Client: The target is a YCII-related domain-containing protein from Flaviaesturariibacter, with this sequence: MFLINLTYRVAPDEVDRHLDAHRVFLERGYADGHFICSGPKAPRTGGIILARGDYDSIMRLIAEDPFYVHSVAEYHLQEFQPTMWAKGFDLTPGPSPGGEG

The starting binder is a nanobody: EVQLVESGGGLVQAGGSLGLSCSASGLTRIPLAMGWYRQAPGKQREFVARITFVGRIRYADTVKGRFTISRDNAKNTVYLQMNSLKPEDTAVYYCSSEPNIGTYYWGQGTLVTVSS

A model of the two together, with the target as the first chain:
Amino acid sequence: MFLINLTYRVAPDEVDRHLDAHRVFLERGYADGHFICSGPKAPRTGGIILARGDYDSIMRLIAEDPFYVHSVAEYHLQEFQPTMWAKGFDLTPGPSPGGEG
Amino acid sequence: EVQLVESGGGLVQAGGSLGLSCSASGLTRIPLAMGWYRQAPGKQREFVARITFVGRIRYADTVKGRFTISRDNAKNTVYLQMNSLKPEDTAVYYCSSEPNIGTYYWGQGTLVTVSS
């Protein structure tokens, strides 16, 4: 799993200029099963995305992100292996329907 | 060792065209992004163009419509086609590569001189 840590390097109005396109990117990441949750930092200095998948899949998603393309944010990736989780929040990747072997 | 080598710089008259290329060696993966920056004498290095390995492109406003960035992922090579060149485009052009998030490499630069 990956913690994707975004730190804004532009002013809030420049962030807002790309925010709708960034949300479309987020929706694609959720729809394909990579993104688990995401949100702005408090205070609003960036955002965090919790994602599953291999490194190459995550890099392919980031390469589509308007915040990356337009240098709105700096990215830091931290890989980790979840071994504990809350009831109803199973973070272990199950095999995909086609990836049992 | 990762190395970026620019080529194609030189002297060109205003209104002319020039093509730059940059080959990256020593990489273990297709870079997330490659791009071009430039530095004129006495000025700070400025962004020119950037392309991700999935084909998303950004240009600086000062070059938009005149310059075209492209890349060959199989060769880890990025290209910059510069058309309608102006004396203000005179600079050392630097290739950049971001193979992984937070890791950046730079070339040594190639000089482009645009005479009037």
């Amino acid at each position: 799993m990956f913690l994707i840590n975004l730190t804004y390097r532009v002013a809030p109005d420049e962030v807002d200029r790309h925010l709708d396109a960034h949300r479309v990117f987020l929706e694609r990441g959720y729809a394909d099963g990579h993104f688990i949750c995401s949100g702005p930092k408090a205070p609003r200095t960036g955002g965090i995305i919790l994602a599953r998948g291999d490194y190459d899949s995550i890099m392919r998603l980031i390469a589509e992100d308007p915040f990356y393309v337009h240098s709105v944010a700096e990215y830091h990736l931290q890989e980790f292996q979840p071994t504990m989780w809350a009831k109803g929040f199973d973070l272990t990747p199950g095999p995909s329907p086609g990836g049992e072997g | 060792e990762v190395q970026l080598v620019e080529s194609g710089g030189g002297l060109v008259q205003a209104g002319g065209s020039l093509g730059l290329s940059c080959s990256a060696s020593g990489l273990t993966r297709i870079p997330l992004a490659m791009g071009w920056y430039r530095q004129a004498p006495g000025k700070q290095r400025e962004f020119v163009a950037r392309i991700t390995f999935v084909g998303r492109i950004r240009y600086a406003d000062t070059v938009k419509g005149r310059f075209t960035i492209s890349r060959d992922n199989a060769k880890n090579t990025v290209y910059l086609q510069m058309n309608s060149l102006k004396p203000e485009d005179t600079a050392v052009y630097y290739c950049s590569s971001e193979p992984n998030i937070g890791t950046y490499y730079w070339g040594q630069g190639t000089l482009v001189t645009v005479s009037s």

How does it sit on the target?

Consultant: The structures and binding outcomes here are computational estimates, and none has been measured. Numbering runs sequentially along each chain, without an antibody scheme.

The nanobody covers a mostly helical patch. Its CDR1 reaches target Y55 and D56 through R29, and target Y68 through L32 and A33. CDR2 spreads along the target from M59 to S71, using R50, T52, F53, V54, R56 and R58. In CDR3, E98 and N100 hydrogen-bond to target Y68 and Y55 respectively, while I101 lies against target M59, Y68, Y75 and L77. This design is our baseline until a variant improves on it.

Client: Binder L32 rests against target M59, A63 and Y68. What does L to A at position 32 do?

Consultant: It is expected to reduce affinity sharply. The variant has no reliable bound arrangement, so its contacts are unknown. Alanine is probably too short to fill the space between those target side chains, leaving a gap in a hydrophobic part of the interface.

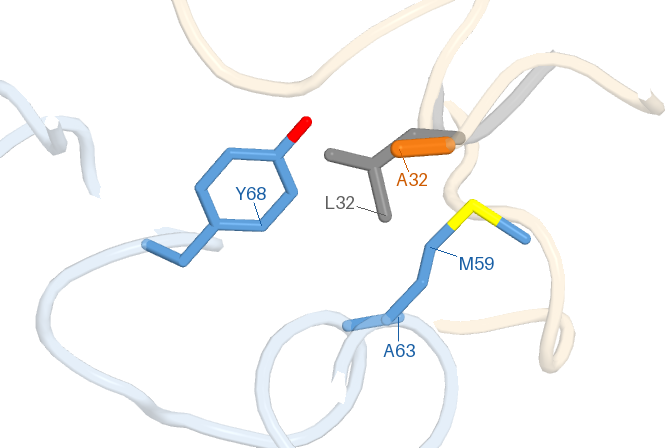
L to A at position 32 beside target M59, A63 and Y68, with the old side chain gray, the new one orange and target residues blue. Each close-up shows one of several predicted models, with close polar atoms joined by dashes; the discussion ignores those that don't recur across predictions.

Client: Binder R50 lies against target Y68 and hydrogen-bonds to its backbone, its side chain and S71. What about R to Y at position 50?

Consultant: That is strongly disfavored by the calculation, and the nanobody cannot be placed with confidence. One plausible reason is shape: a broad, rigid ring may not fit where a flexible arginine does.

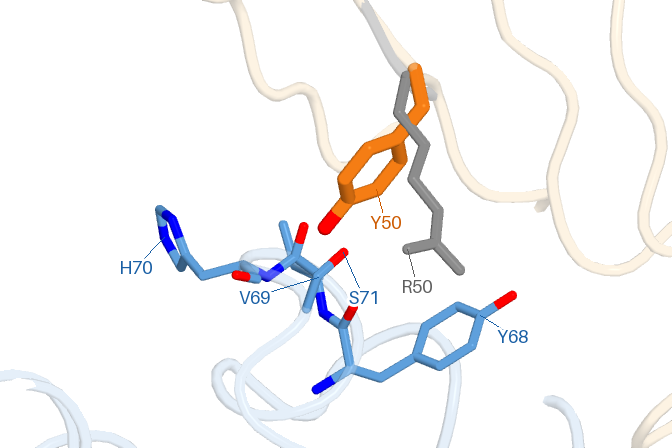
R to Y at position 50, laid onto the baseline pose, with target Y68, V69, H70 and S71.

Client: Back at the leucine touching target M59, A63 and Y68, how does L to I at position 32 fare?

Consultant: It is predicted to be tolerated, with no clear gain, so the baseline keeps leucine. Isoleucine holds the same partners and adds target I62. Meanwhile binder I101 gains a backbone hydrogen bond to target Y55 and loses touch with M59. Set beside alanine, this suggests that hydrophobic bulk matters more here than where the side chain branches.

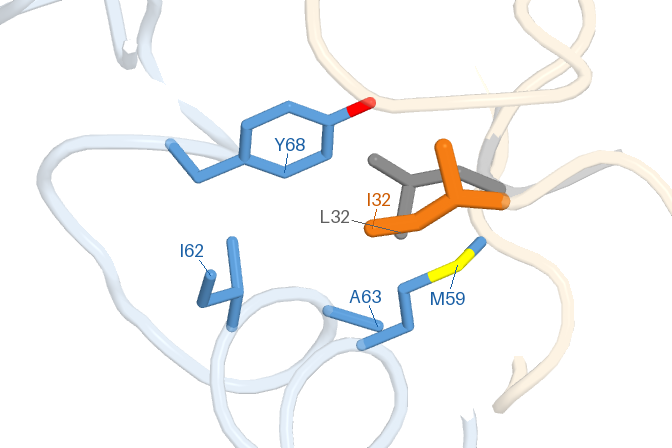
L to I at position 32, with target M59, I62, A63 and Y68.

Client: Binder R29 leans on target Y55 and forms a salt bridge with D56. What happens with R to Y at position 29?

Consultant: The variant is predicted to bind far worse, and no dependable pose emerges. Tyrosine could in principle lie against another aromatic ring, but it has no positive charge to offer target D56, which may be the costly loss.

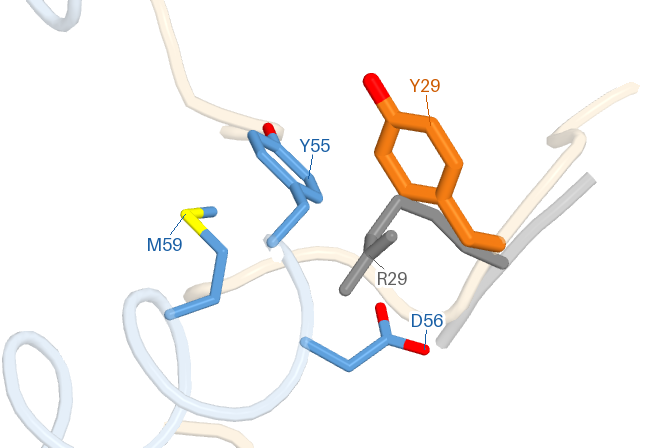
R to Y at position 29, overlaid on the baseline pose, with target Y55, D56 and M59.

Client: And F to L at position 53? The binder's phenylalanine contacts target M59, R60 and A63.

Consultant: This substitution is expected to enhance affinity, and the variant becomes the baseline. L53 touches only target R60, so the contacts do not readily explain the gain. Perhaps the smaller side chain sits more comfortably against the helix.

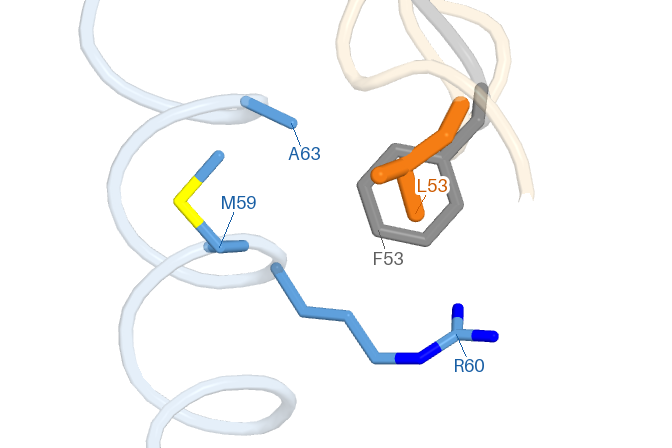
F to L at position 53, with target M59, R60 and A63.

Client: Binder E98 both hydrogen-bonds to target Y68 and rests against it. How about E to D at position 98?

Consultant: It is predicted to be very damaging. D98 keeps the hydrogen bond but no longer nestles against the tyrosine, and binder R50 loses its bond to target S71. Since the charge is unchanged, reach is the likely issue: glutamate's extra methylene may let it bond and make close contact at once.

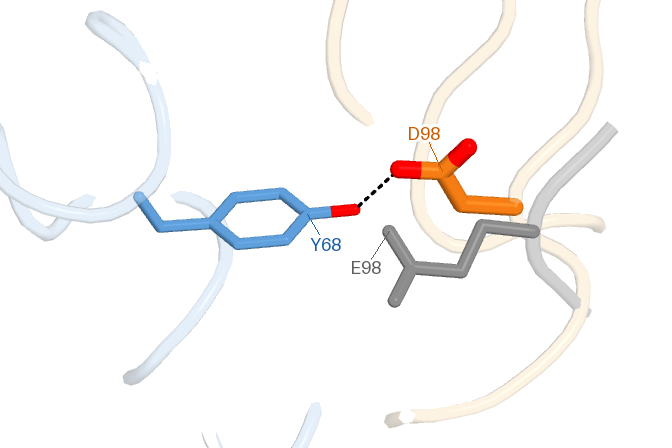
E to D at position 98, with target Y68.

Client: Binder R58 lies across target V69 and H70 and hydrogen-bonds to S71. What follows from R to F at position 58?

Consultant: Predicted binding is about the same, so arginine stays. The ring still covers target V69 and H70, without the bond to S71. Binder R50 gives up a hydrogen bond and close contact with target Y68 and bonds to the V69 backbone, while binder N100 settles against target Y55. These adjustments may offset what is lost.

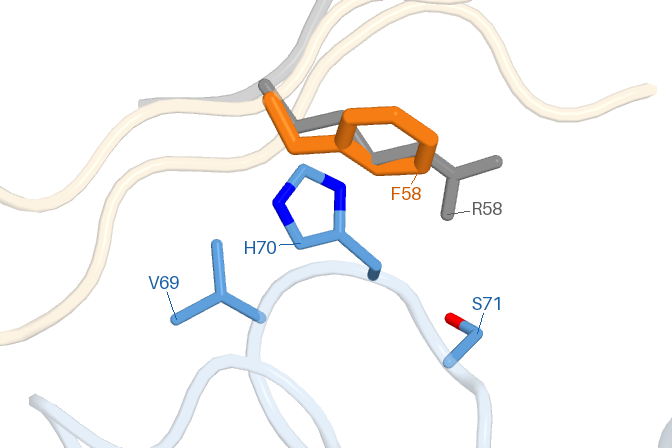
R to F at position 58, with target V69, H70 and S71.

Client: What about R to L at position 29, replacing the arginine that meets target Y55 and D56?

Consultant: Affinity is expected to fall steeply, and the binding geometry becomes uncertain. Leucine can mimic some of arginine's hydrocarbon stem, but neither its length nor its charged tip. That again points to the salt bridge.

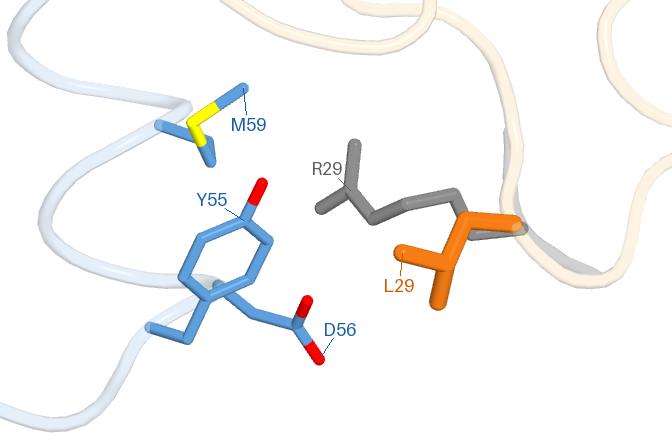
R to L at position 29, laid onto the baseline pose, with target Y55, D56 and M59.

Client: Binder R56 forms a salt bridge with target E64 and touches V69, but also sits near the like charge of target R28. How does R to G at position 56 come out?

Consultant: It is predicted to bind worse. Glycine only grazes target V69, and binder V54 loses contact with target R60. Any relief from repulsion seems to be outweighed by losing the salt bridge, and glycine may also loosen the loop.

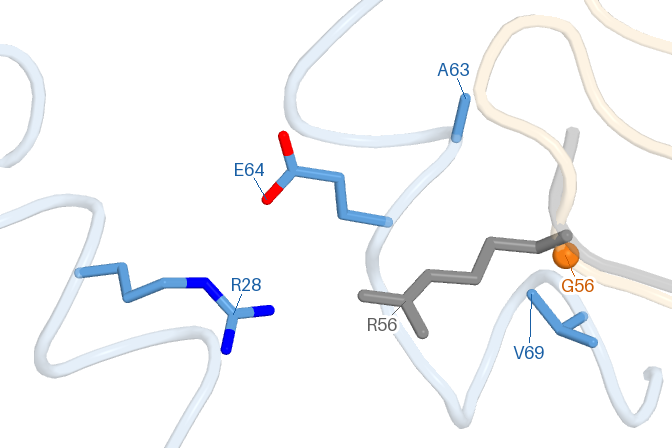
R to G at position 56, with target R28, A63, E64 and V69.

Client: Binder T52 hydrogen-bonds to the backbone of target A63 and fits against A63 and Y68. What does T to F at position 52 do?

Consultant: The calculation heavily disfavors it and gives no convincing bound pose. Phenylalanine removes the hydroxyl and puts a large ring into what is probably a tight space. Either change could be responsible.

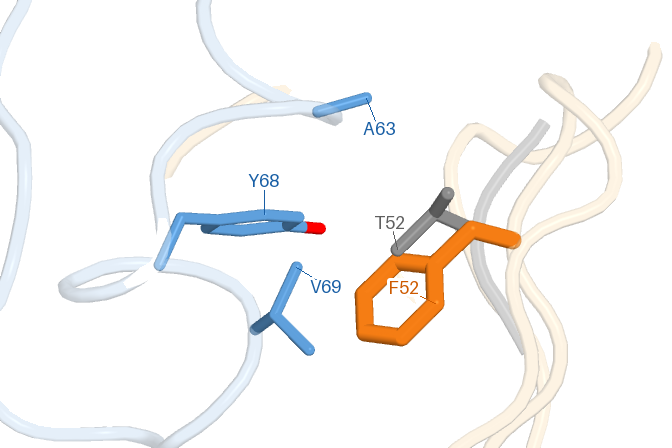
T to F at position 52, with target A63, Y68 and V69.

Client: And R to F at position 29, where arginine contacts target Y55 and pairs with D56?

Consultant: That is predicted to be severely damaging. F29 makes no consistent contact with the target. Tyrosine, leucine and phenylalanine all fare badly here, suggesting that a neutral surface offered to target Y55 cannot replace the charge pairing.

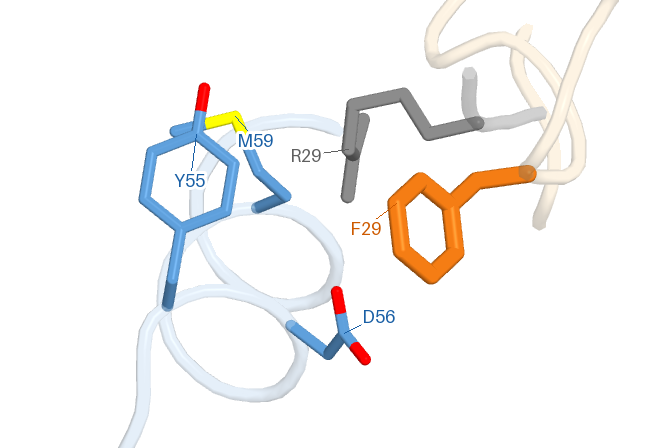
R to F at position 29, with target Y55, D56 and M59.

Client: What about R to L at position 50? The arginine there touches target Y68 and hydrogen-bonds to Y68 and S71.

Consultant: It is predicted to be advantageous, so L50 joins L53 in the baseline. Leucine makes none of those hydrogen bonds and instead rests against target V69. Burying a charge means stripping away its water, a cost that hydrogen bonds do not always repay. Leucine may avoid that cost while fitting where tyrosine's ring apparently cannot.

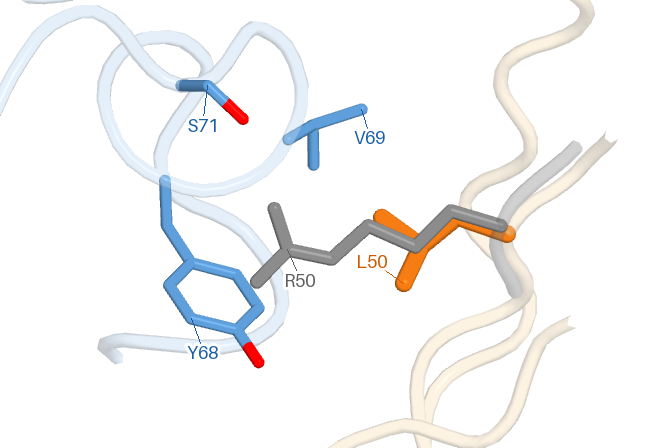
R to L at position 50, with target Y68, V69 and S71.

Client: Binder I101 now sits among target M59, I62 and Y75. How does I to N at position 101 fare?

Consultant: This variant is predicted to bind much worse. Of those partners, N101 retains only Y75, although binder L53 picks up target M59. Asparagine is similar in size, but its polar amide is probably a poor match for this hydrophobic patch.

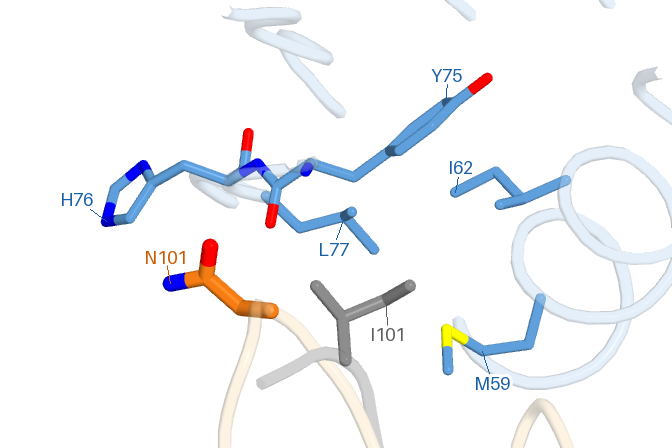
I to N at position 101, with target M59, I62, Y75, H76 and L77.

Client: Binder V54 touches target R60, A63 and E64. What happens with V to S at position 54?

Consultant: It is expected to reduce affinity greatly, and no trustworthy complex results. Target R60 and E64 are charged at their tips, but their stems are hydrocarbon. Valine plausibly covers those stems and A63 in a way that small, polar serine cannot.

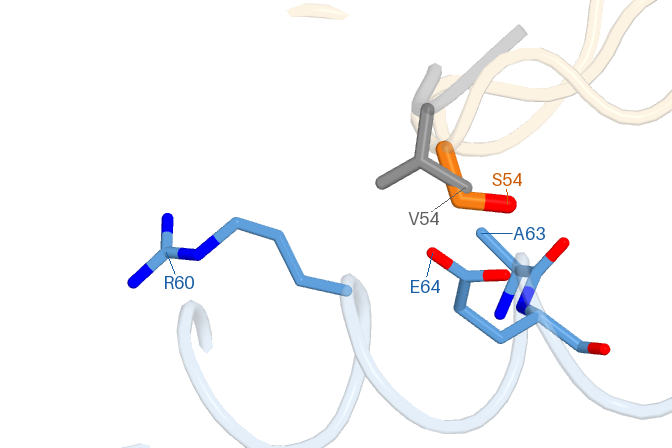
V to S at position 54, overlaid on the baseline pose, with target R60, A63 and E64.

Client: Binder N100 lies against target Y55 and hydrogen-bonds to it. What about N to L at position 100?

Consultant: It is strongly disfavored by the calculation. Leucine leaves target Y55 for M59, I62 and L77. Binder I101 trades target I62 for Y55, and binder L53 gains M59, while binder V54 and E98 lose their packing against target R60 and Y68 respectively. The new hydrophobic contacts apparently do not make up for the missing hydrogen bond and the disturbance elsewhere.

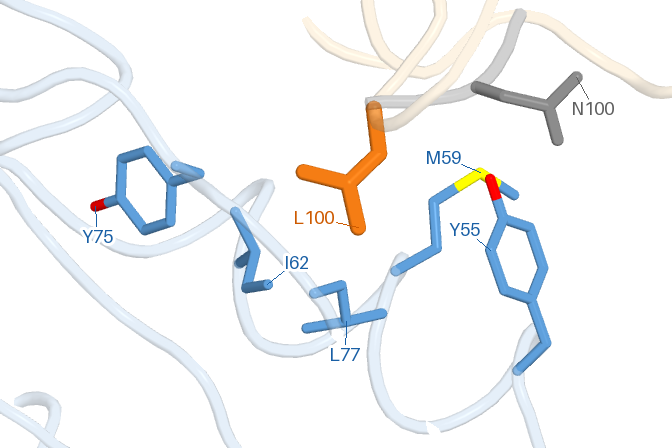
N to L at position 100, with target Y55, M59, I62, Y75 and L77.

Client: Binder A33 touches target Y68. What does A to E at position 33 do?

Consultant: It is predicted to be tolerated without real benefit, so alanine remains. E33 also touches Y68 and adds no hydrogen bond or salt bridge. There seems to be room for a longer side chain, but no partner for its charge.

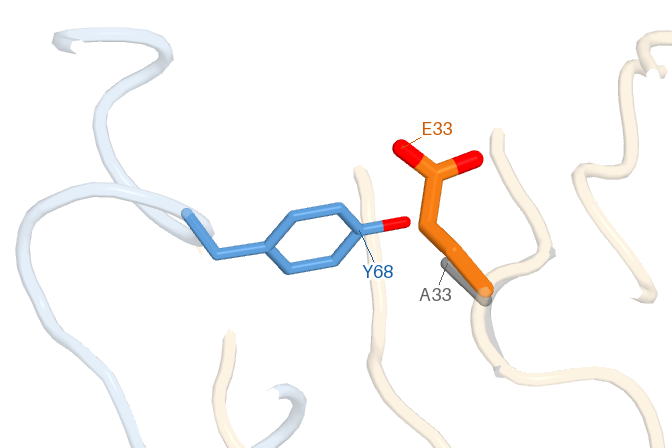
A to E at position 33, with target Y68.

Client: How does R to F at position 58 fare on the present baseline? Here the arginine contacts target V69 and H70 and hydrogen-bonds to S71 and the V69 backbone.

Consultant: Now it is predicted to be highly damaging, with no well-defined pose. The only difference from the earlier, tolerated case is leucine at binder position 50. R50 can supply hydrogen bonds to this stretch of the target, so without it the design probably depends on R58 for them.

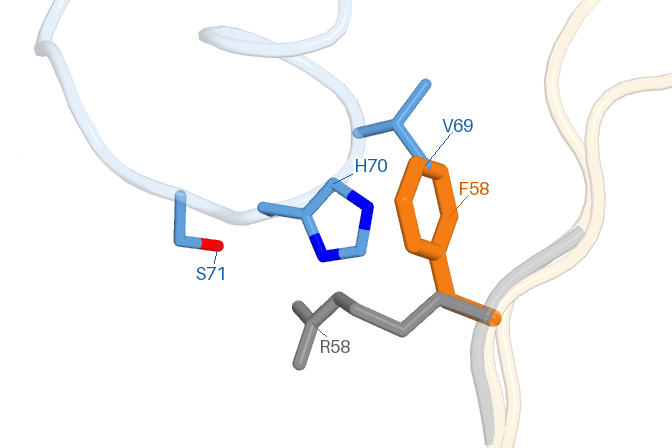
R to F at position 58, laid onto the baseline pose, with target V69, H70 and S71.

Client: And R to N at position 58, replacing that same arginine against target V69, H70 and S71?

Consultant: The variant is predicted to bind far worse, and its placement is unresolved. Asparagine can form hydrogen bonds, but it is likely too short to span target V69 and H70 and reach S71.

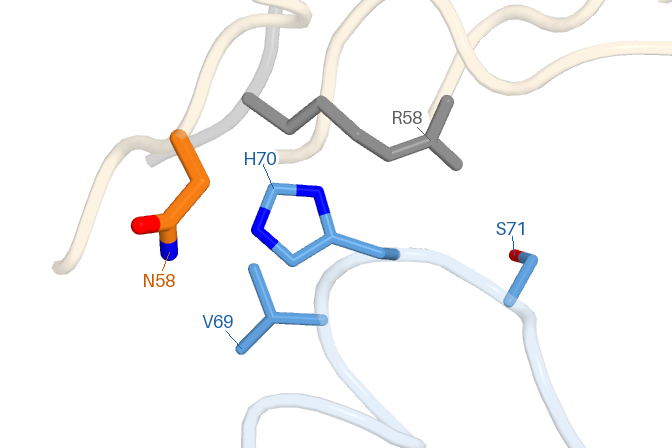
R to N at position 58, with target V69, H70 and S71.

Client: Which design comes out best overall?

Consultant: The one carrying F to L at position 53 and R to L at position 50. It is predicted to bind far better than the start, though its modelled interface is only moderately certain.

Its sequence is: EVQLVESGGGLVQAGGSLGLSCSASGLTRIPLAMGWYRQAPGKQREFVALITLVGRIRYADTVKGRFTISRDNAKNTVYLQMNSLKPEDTAVYYCSSEPNIGTYYWGQGTLVTVSS

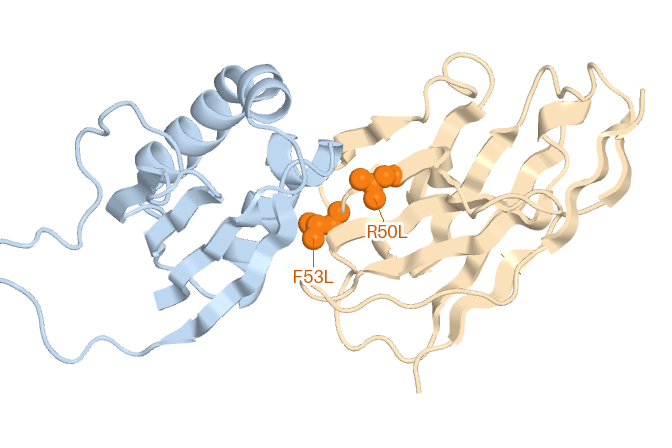
The whole final complex, with the target pale blue, the binder pale orange and the substituted side chains L50 and L53 as orange spheres.

Client: So what does this target want from a binder?

Consultant: The predictions favor aliphatic side chains along the target's helical surface from M59 to V69. On the binder, that means leucine or isoleucine at 32, leucine at 50 and 53, valine at 54 and isoleucine at 101.

They also favor polar groups with suitable reach. Binder R29 and R56 form salt bridges with target D56 and E64, respectively. Binder T52 bonds to the target's A63 backbone, E98 to its Y68, N100 to its Y55, and R58 to its S71 and V69 backbone. Binder position 33 accepts either alanine or glutamate.

The calculation argues against tyrosine at 50, phenylalanine at 52, shrinking 32, 56 or 98, making 54 or 101 polar, and putting hydrophobic residues at 29 or 100. With leucine at 50, it also favors keeping arginine at 58, so a substitution tolerated on one baseline needs checking again when a neighbor changes.